# Side-chain substitutions in a minibinder for a bacterial mobilization protein

The starting design is a 63-residue minibinder that rests its second and third helices against a bacterial mobilization protein. Every structure and binding effect described here is computed; none has been measured.

Target sequence: MPSSFNKKAKTINVNLTQDEYDKIQKLAEIRHLNPTSYTKLVALGNRIKPTVIKSEDDTSDLHEIIEQLKNSNSTLKSERDIFKEKANLFDLFLEHVNENAFIDFDSFKHDTELRKAIMNLKKDRENL

Starting design: SEFVERAEREMRRRFADSPNMSPAERRAAIKGGFKFIVERLDEISESEIEQAFMILFALANAQ

The predicted pose of the binder on its target:
Amino acid sequence: MPSSFNKKAKTINVNLTQDEYDKIQKLAEIRHLNPTSYTKLVALGNRIKPTVIKSEDDTSDLHEIIEQLKNSNSTLKSERDIFKEKANLFDLFLEHVNENAFIDFDSFKHDTELRKAIMNLKKDRENL
Amino acid sequence: SEFVERAEREMRRRFADSPNMSPAERRAAIKGGFKFIVERLDEISESEIEQAFMILFALANAQ
């Protein structure tokens, strides 16, 4: 019965100059491979595309910045939407104030649209 | 209500010079009272909101 020599590791020793090692190391790094794995795959005839993604540490810093900007943008959008709602409420309110700065109380009292807008703003602020 | 009493004090302060206020000054005081209420909507009941607006209107329309 033939034994399974596929389980046994065989080693090829290759002497490299520092420059040759550094080049292989760089070529492996841009493909997310260690130098041994890269050398083996290429020697076996594989063509391996470089990965565009930076190292985990570099990507982590950029990811943190992206998340901070996303959070800031979401906060600013919510604040803008509340500000727009306050501005609309102000416009509805000012319809009851004449140019001499007197308020038409009967007009305000019967304005169900304004009252609903006030209650909607109250609800929206509670949900923030 | 504690809020209604606080709102009345704030609005009386804004209208303290009422007989001598220009229309622009009165409009600014009305705006200030409105903002006082709107900034506190999450702290107060619907009844307190209504009472605060009634106080604002009474002060704004006083001669």
């Amino acid at each position: 019965m033939p034994s399974s020599f596929n389980k046994k590791a065989k080693t090829i020793n290759v002497n490299l100059t520092q420059d040759e090692y550094d080049k292989i190391q760089k070529l492996a790094e841009i493909r997310h491979l260690n130098p041994t794995s890269y050398t083996k795959l290429v020697a076996l005839g594989n063509r391996i595309k470089p990965t565009v993604i930076k190292s985990e540490d570099d990507t982590s810093d950029l990811h943190e910045i992206i998340e901070q900007l996303k959070n800031s943008n979401s906060t600013l959008k919510s604040e803008r939407d509340i500000f727009k709602e306050k501005a609309n409420l102000f416009d509805l309110f000012l319809e009851h104030v004449n140019e001499n700065a007197f308020i038409d109380f009967d007009s305000f009292k019967h304005d169900t649209e304004l009252r609903k807008a006030i209650m909607n703003l109250k609800k929206d602020r509670e949900n923030l | 209500s504690e809020f209604v009493e606080r709102a009345e004090r704030e609005m009386r302060r804004r209208f303290a010079d009422s007989p001598n206020m220009s229309p622009a000054e009165r409009r600014a005081a009305i705006k200030g009272g409105f903002k006082f209420i709107v900034e506190r909507l999450d702290e107060i009941s619907e009844s307190e909101i209504e009472q605060a607006f009634m106080i604002l209107f009474a002060l704004a329309n006083a001669q």

The binder's second helix runs from the target loop spanning Val97 to Ile103, across Phe93, Phe90 and Leu89, to the basic residues Lys86, Lys122 and Arg125. Its third helix returns over the target's Met119, Ile118, Phe108 and Phe105 to the same loop. All substitutions are in the binder, and each design is compared with the parent sequence, meaning the best one up to that point.

## Methionine in place of Ile30, valine in place of Phe34

The binder bearing Met30 and Val34 is predicted to underperform the parent sequence by a wide margin. In the parent, Ile30 lies against target Phe93, Val97, Ala101 and Ile103, while Phe34 covers Leu89, Phe90 and Phe93. The variant cannot be placed reliably. Disrupted hydrophobic packing is a likely cause, though neither substitution can be blamed alone.

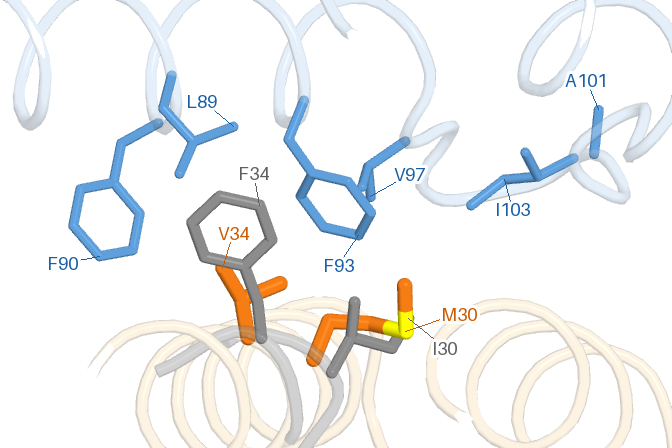
Methionine and valine in place of Ile30 and Phe34 near target Phe90, Phe93 and Ile103, with old side chains gray, new ones orange and target residues blue. In every panel, a dashed line is a polar contact in that particular model; a bond that most other predictions lack is treated as absent in the text.

## Lysine in place of Arg27, leucine in place of Ile30

The computed affinity of the Lys27 and Leu30 variant, set against the parent sequence, comes out about even. Arg27's hydrogen bond to the backbone of target Glu99 is lost, and lysine only grazes the loop. Leucine keeps Phe93, Val97 and Ile103 but not Ala101, and binder Ala60 leaves Ile103. The similar hydrophobic side chain apparently suffices, but the parent is kept.

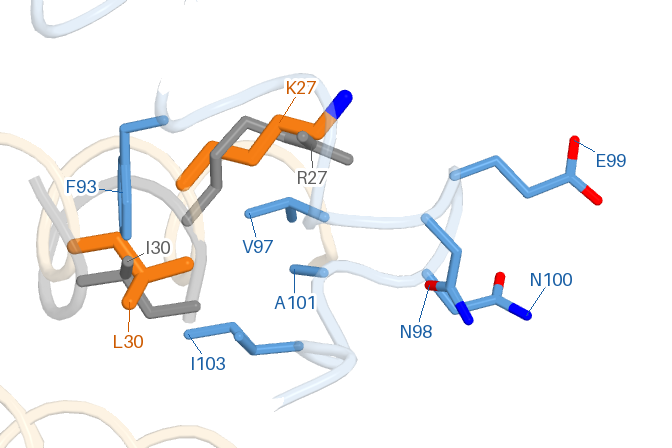
Lysine and leucine in place of Arg27 and Ile30, near target Phe93, Glu99 and Ile103.

## Methionine in place of Ala60

In the Met60 variant, predicted recognition of the target is poorer. Ala60, near the end of the third helix, sits against target Ile103. No dependable bound structure emerges with methionine, which may be too long for the space.

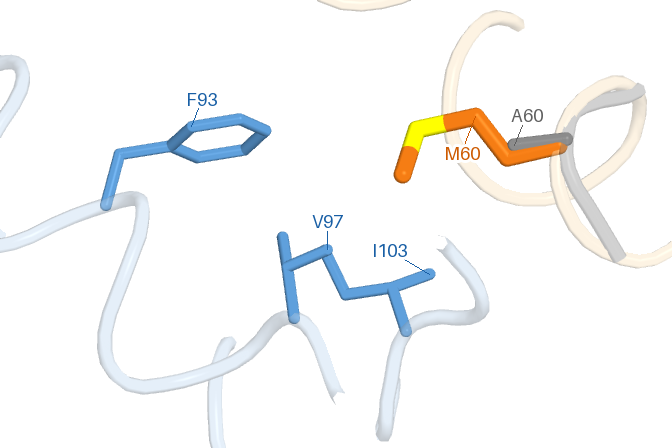
Methionine in place of Ala60, with target Phe93, Val97 and Ile103.

## Glutamine in place of Arg27, serine in place of Glu46

The binder bearing Gln27 and Ser46 is expected to underperform the parent sequence. Arg27 bonds to the backbone of target Glu99, and Glu46 leans on Met119. Shorter side chains might weaken either contact, but the variant's position is uncertain and the effects cannot be separated.

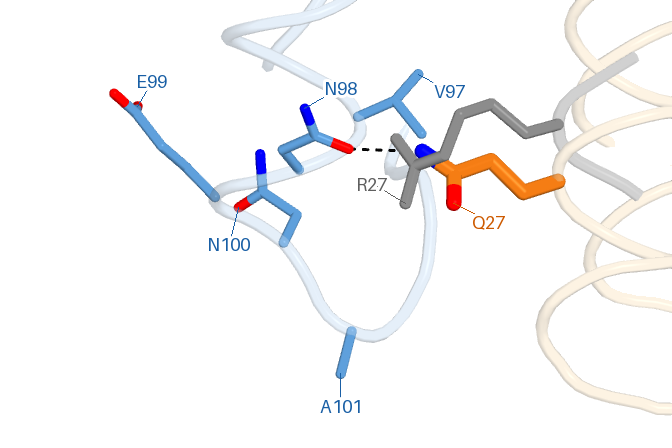
Glutamine in place of Arg27, beside the target loop from Val97 to Ala101.

## Phenylalanine in place of Asn61

The modelled affinity of the Phe61 variant comes out far behind that of the parent sequence. Asn61 both touches target Ile103 and hydrogen-bonds to its backbone. A phenyl ring is bulkier and cannot make that bond, which may explain why no convincing complex is obtained.

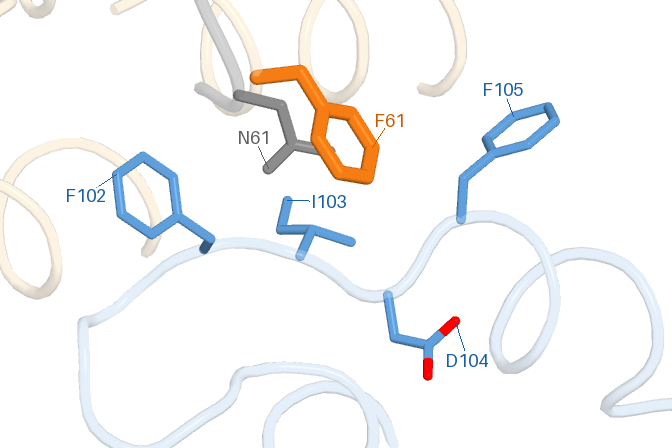
Phenylalanine in place of Asn61, with target Phe102, Ile103 and Phe105.

## Isoleucine in place of Pro23, arginine in place of Ala60

With Ile23 and Arg60, computed recognition of the target is much poorer. The parent's Pro23 meets target Asn100 and its Ala60 meets Ile103, whereas the variant has no well-defined placement. Crowding at position 60 would agree with the methionine result, although losing the proline may also matter.

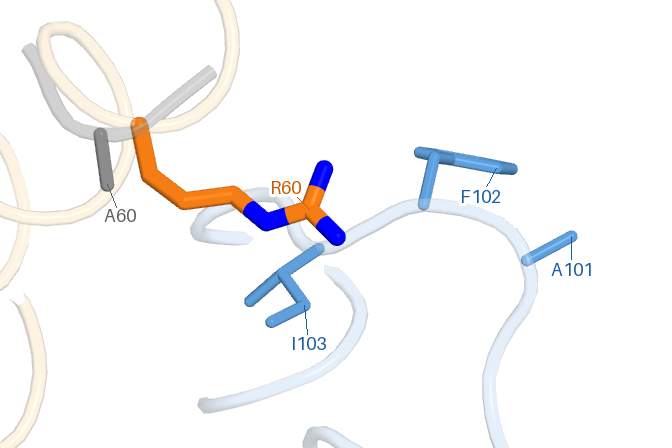
Arginine in place of Ala60, with target Ala101, Phe102 and Ile103.

## Leucine in place of Glu46

The binder bearing Leu46 is predicted to perform like the parent sequence, which is retained. Leucine rests on target Met119 as glutamate does, suggesting that this contact needs no charge. Elsewhere, binder Lys31 shifts from target Phe90 to Leu94, and Val38 picks up Leu89.

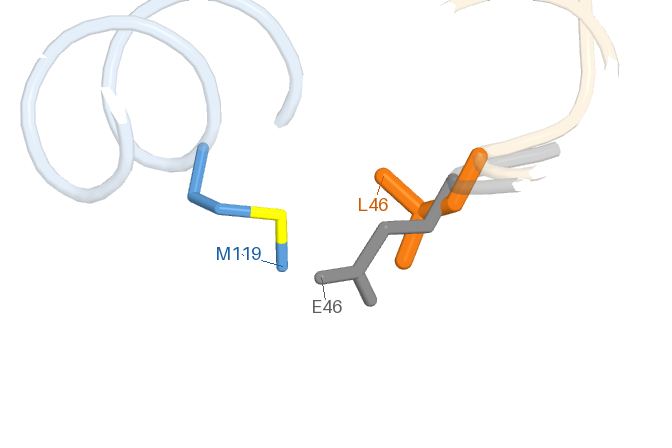
Leucine in place of Glu46, beside target Met119.

## Aspartate in place of Leu41

The predicted affinity of the Asp41 variant falls far behind that of the parent sequence. Leu41 nestles among target Ile118, Leu121 and Lys122, and its backbone hydrogen-bonds to Lys122. The variant yields no trustworthy complex, probably because burying a carboxylate in these largely nonpolar surroundings is costly.

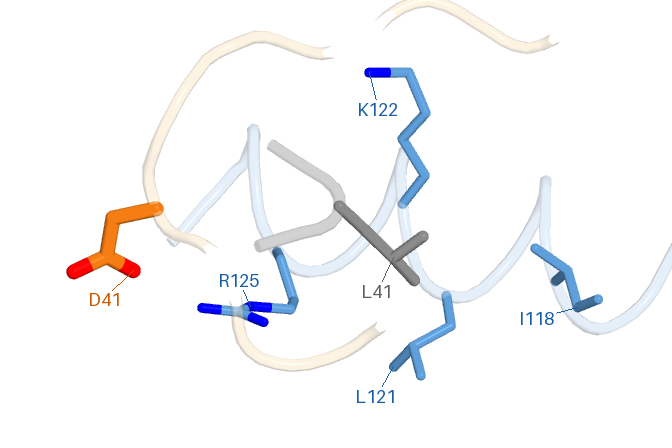
Aspartate in place of Leu41, overlaid on the parent's pose near target Ile118, Leu121 and Lys122.

## Leucine in place of Phe34, tryptophan in place of Leu41

In the Leu34 and Trp41 variant, modelled recognition is poorer. Leucine offers less surface than Phe34 to target Leu89, Phe90 and Phe93, and tryptophan may overfill Leu41's site beside Ile118 and Leu121. Either could be responsible, and the new contacts cannot be assigned.

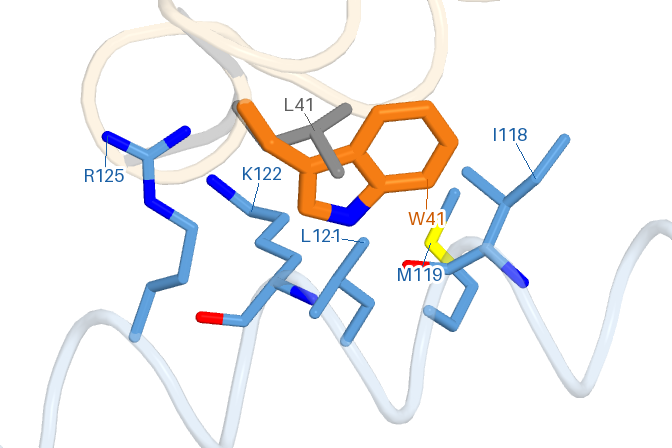
Tryptophan in place of Leu41, overlaid on the parent's pose near target Ile118, Leu121 and Lys122.

## Aspartate in place of Glu39

The binder bearing Asp39 is predicted to outperform the parent sequence. Like Glu39, it hydrogen-bonds through its backbone to target Arg125, but it adds a salt bridge to Lys86. Since the charge is unchanged, the shorter side chain presumably positions its carboxylate better. This design becomes the parent sequence.

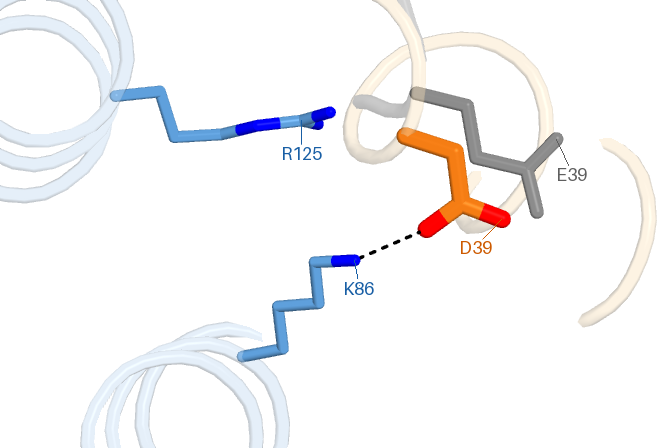
Aspartate in place of Glu39, with target Lys86 and Arg125.

## Glutamine in place of Leu41

The computed affinity of the Gln41 variant, set against the new parent sequence, comes out far behind. Leucine's fit against target Ile118, Leu121 and Lys122 gives way to an uncertain binding mode. Glutamine is neutral, so polarity even without charge seems unwelcome here.

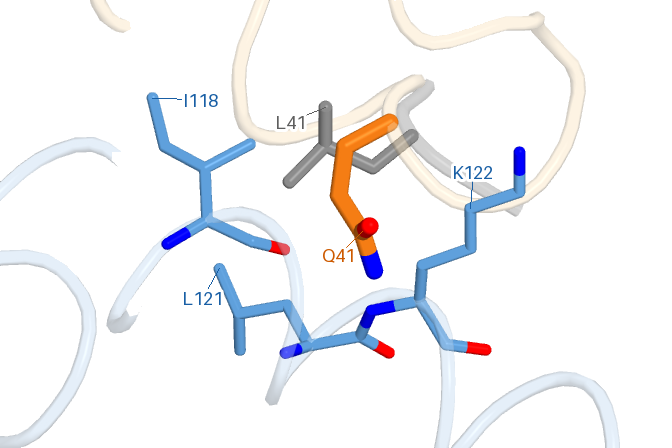
Glutamine in place of Leu41, with target Ile118, Leu121 and Lys122.

## Phenylalanine in place of Leu41

In the Phe41 variant, recognition is expected to be poorer. The ring keeps leucine's contacts and reaches target Leu89, while the binder's third helix gains contacts with Phe93 and His96. However, binder Ile30 loses Val97, Ala101 and Ile103. The extra bulk may tilt the binder away from the target loop.

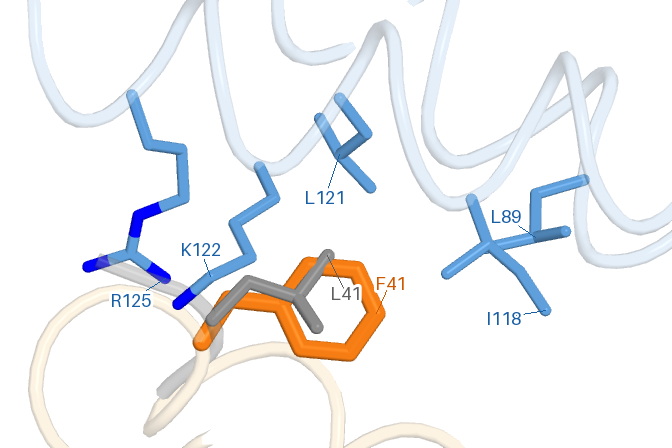
Phenylalanine in place of Leu41, with target Leu89, Ile118 and Leu121.

## Glutamate in place of Val38, isoleucine in place of Phe53

The binder bearing Glu38 and Ile53 is predicted to underperform the parent sequence. Glutamate extends valine's contacts from target Lys86 and Leu89 to Phe90 and Leu121, but loses the backbone hydrogen bond to Arg125. Ile53 keeps Phe108, yet both it and binder Leu41 lose Ile118. A charge among nonpolar residues and thinner packing could each contribute.

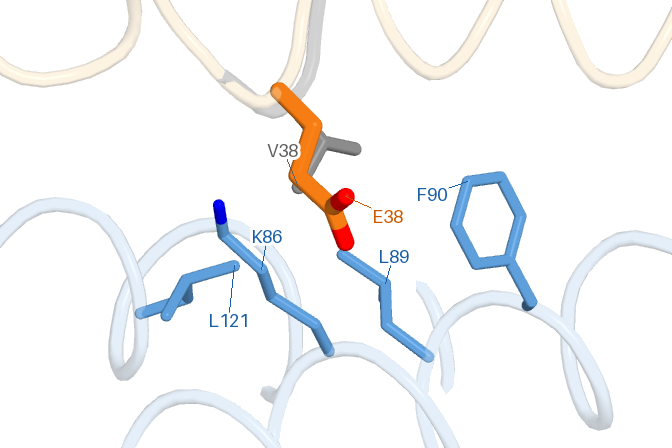
Glutamate in place of Val38, with target Lys86, Leu89, Phe90 and Leu121.

## Glutamate in place of Lys35

The modelled affinity of the Glu35 variant comes out far ahead of the parent sequence. Lys35 has no persistent partner, whereas glutamate lies against target Lys86. Binder Pro23 also gains Asn100, while Ile30 loses Val97 and Val38 its bond to Arg125. These contacts hardly explain so large a gain; plausibly, the charge reversal turns repulsion from Lys86 into attraction. Glu35 is carried forward with Asp39.

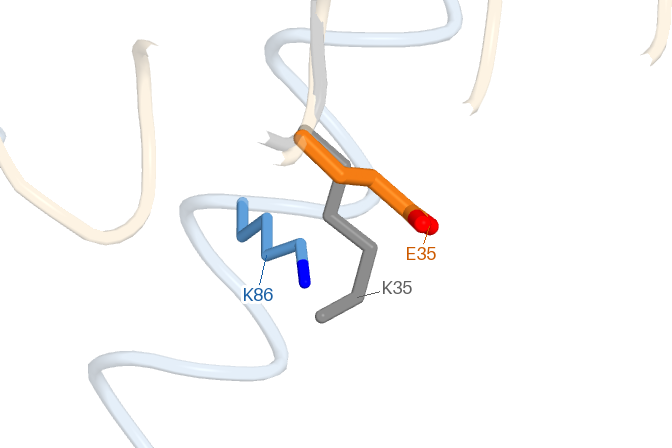
Glutamate in place of Lys35, beside target Lys86.

## Isoleucine in place of Lys31, valine in place of Phe57

In the Ile31 and Val57 variant, predicted recognition is better. Isoleucine keeps lysine's contact with target Phe90 and adds Leu94, while valine retains Ile103 and Phe105 but gives up Phe93 and Phe108. Binder Glu35 now forms a salt bridge with Lys86 and touches Phe90, and Ile30 recovers Val97. A nonpolar residue plausibly suits position 31, but neither substitution is tested alone. Both enter the parent sequence.

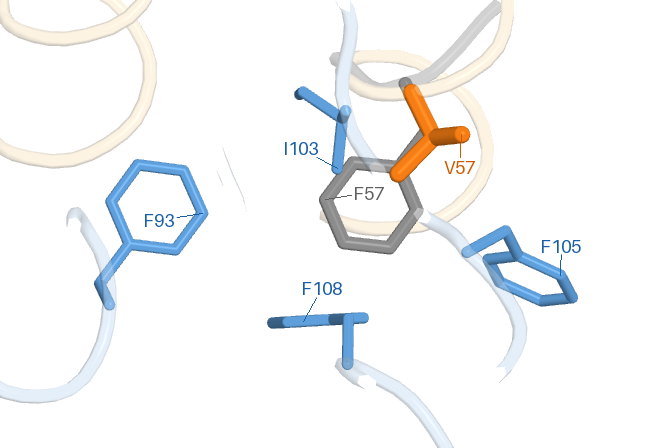
Valine in place of Phe57, with target Phe93, Ile103, Phe105 and Phe108.

## Lysine in place of Arg27, tyrosine in place of Phe34

The binder bearing Lys27 and Tyr34 is expected to perform like the parent sequence. Tyrosine preserves phenylalanine's packing and adds a hydrogen bond to the backbone of target Phe90. Lysine forfeits arginine's hydrogen bond, made in this parent to the Asn98 backbone, and binder Glu35 parts from Lys86. Gains and losses may cancel, and neither substitution is kept.

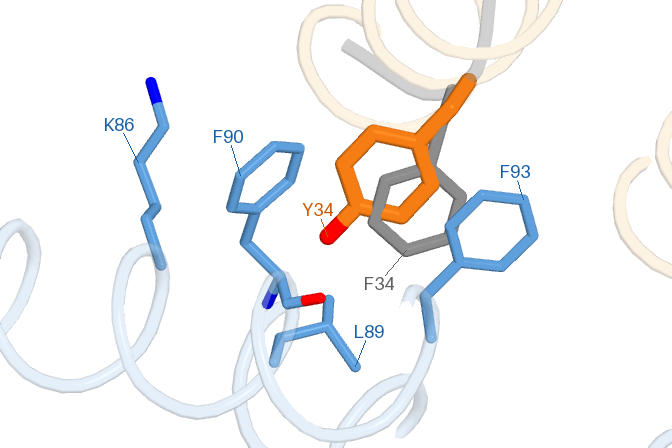
Tyrosine in place of Phe34, with target Lys86, Leu89, Phe90 and Phe93.

## Lysine in place of Asp42

The computed affinity of the Lys42 variant comes out behind that of the parent sequence. Both side chains lie against target Arg125 and Glu126, but only aspartate forms a salt bridge with Arg125. Exchanging that pair for like charges probably outweighs the backbone hydrogen bond that binder Val38 regains to Arg125.

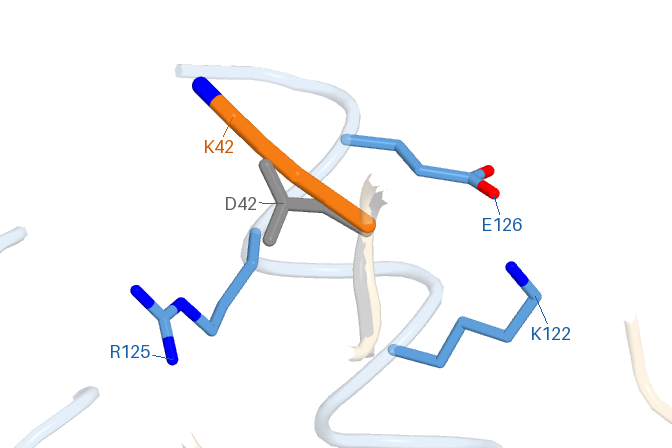
Lysine in place of Asp42, with target Lys122, Arg125 and Glu126.

## Leucine in place of Arg27

In the Leu27 variant, modelled recognition is essentially intact. Arginine's bond to the backbone of target Asn98 disappears, and leucine merely brushes Leu94, Val97 and Ala101. Binder Ile30 and Ile31 also lose Val97 and Leu94, respectively. The hydrogen bond appears dispensable, but the parent sequence stands.

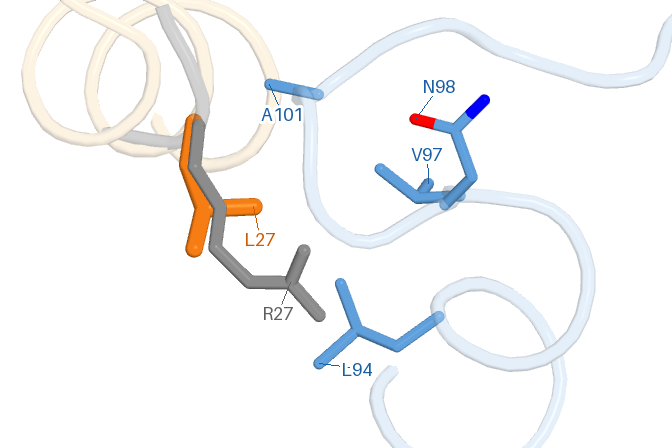
Leucine in place of Arg27, with target Leu94, Val97, Asn98 and Ala101.

## The combined substitutions and the target's preferences

The best design has isoleucine in place of Lys31, glutamate in place of Lys35, aspartate in place of Glu39 and valine in place of Phe57. It is predicted to bind far better than the starting design, and its interface is modelled with confidence.

Final design: SEFVERAEREMRRRFADSPNMSPAERRAAIIGGFEFIVDRLDEISESEIEQAFMILVALANAQ

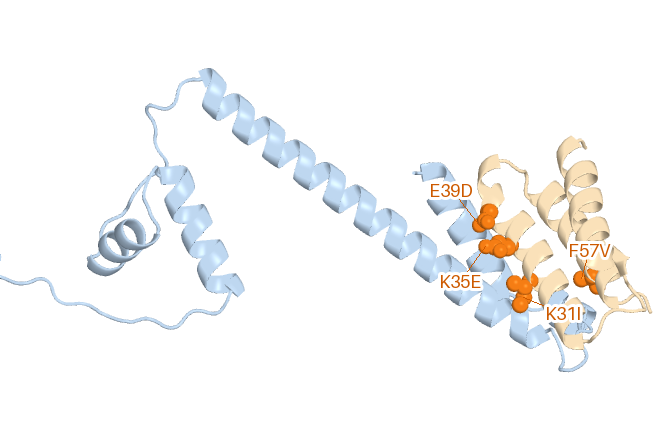
The whole final complex, with the target pale blue, the binder pale orange and side chains that differ from the start as orange spheres.

The predictions favor a hydrophobic binding face with acidic residues toward the target's basic patch. Binder Glu35 and Asp39 pair with target Lys86, and Asp42 with Arg125. Single substitutions support each choice, and lysine is disfavored at positions 35 and 42. The preference may not extend to Val38, where glutamate appears only in a poorer double substitution.

Binder position 41 calls for a nonpolar side chain of leucine's size against target Ile118 and Leu121; polar replacements cost the most, and designs with aromatic ones also fall behind. Over target Phe90, Phe93 and Leu94, the favored designs have isoleucine or leucine at 30, isoleucine at 31 and an aromatic ring at 34. Binder Phe53 and Val57 cover Phe108 and Phe105, although the evidence at all five positions comes from paired substitutions.

Beside target Ile103, the predictions favor a small Ala60 and an Asn61 that can hydrogen-bond to the loop backbone, so bulky residues are best avoided at both. Binder positions 27 and 46 are more permissive: each accepts leucine with little predicted change, though Gln27 combined with Ser46 is disfavored.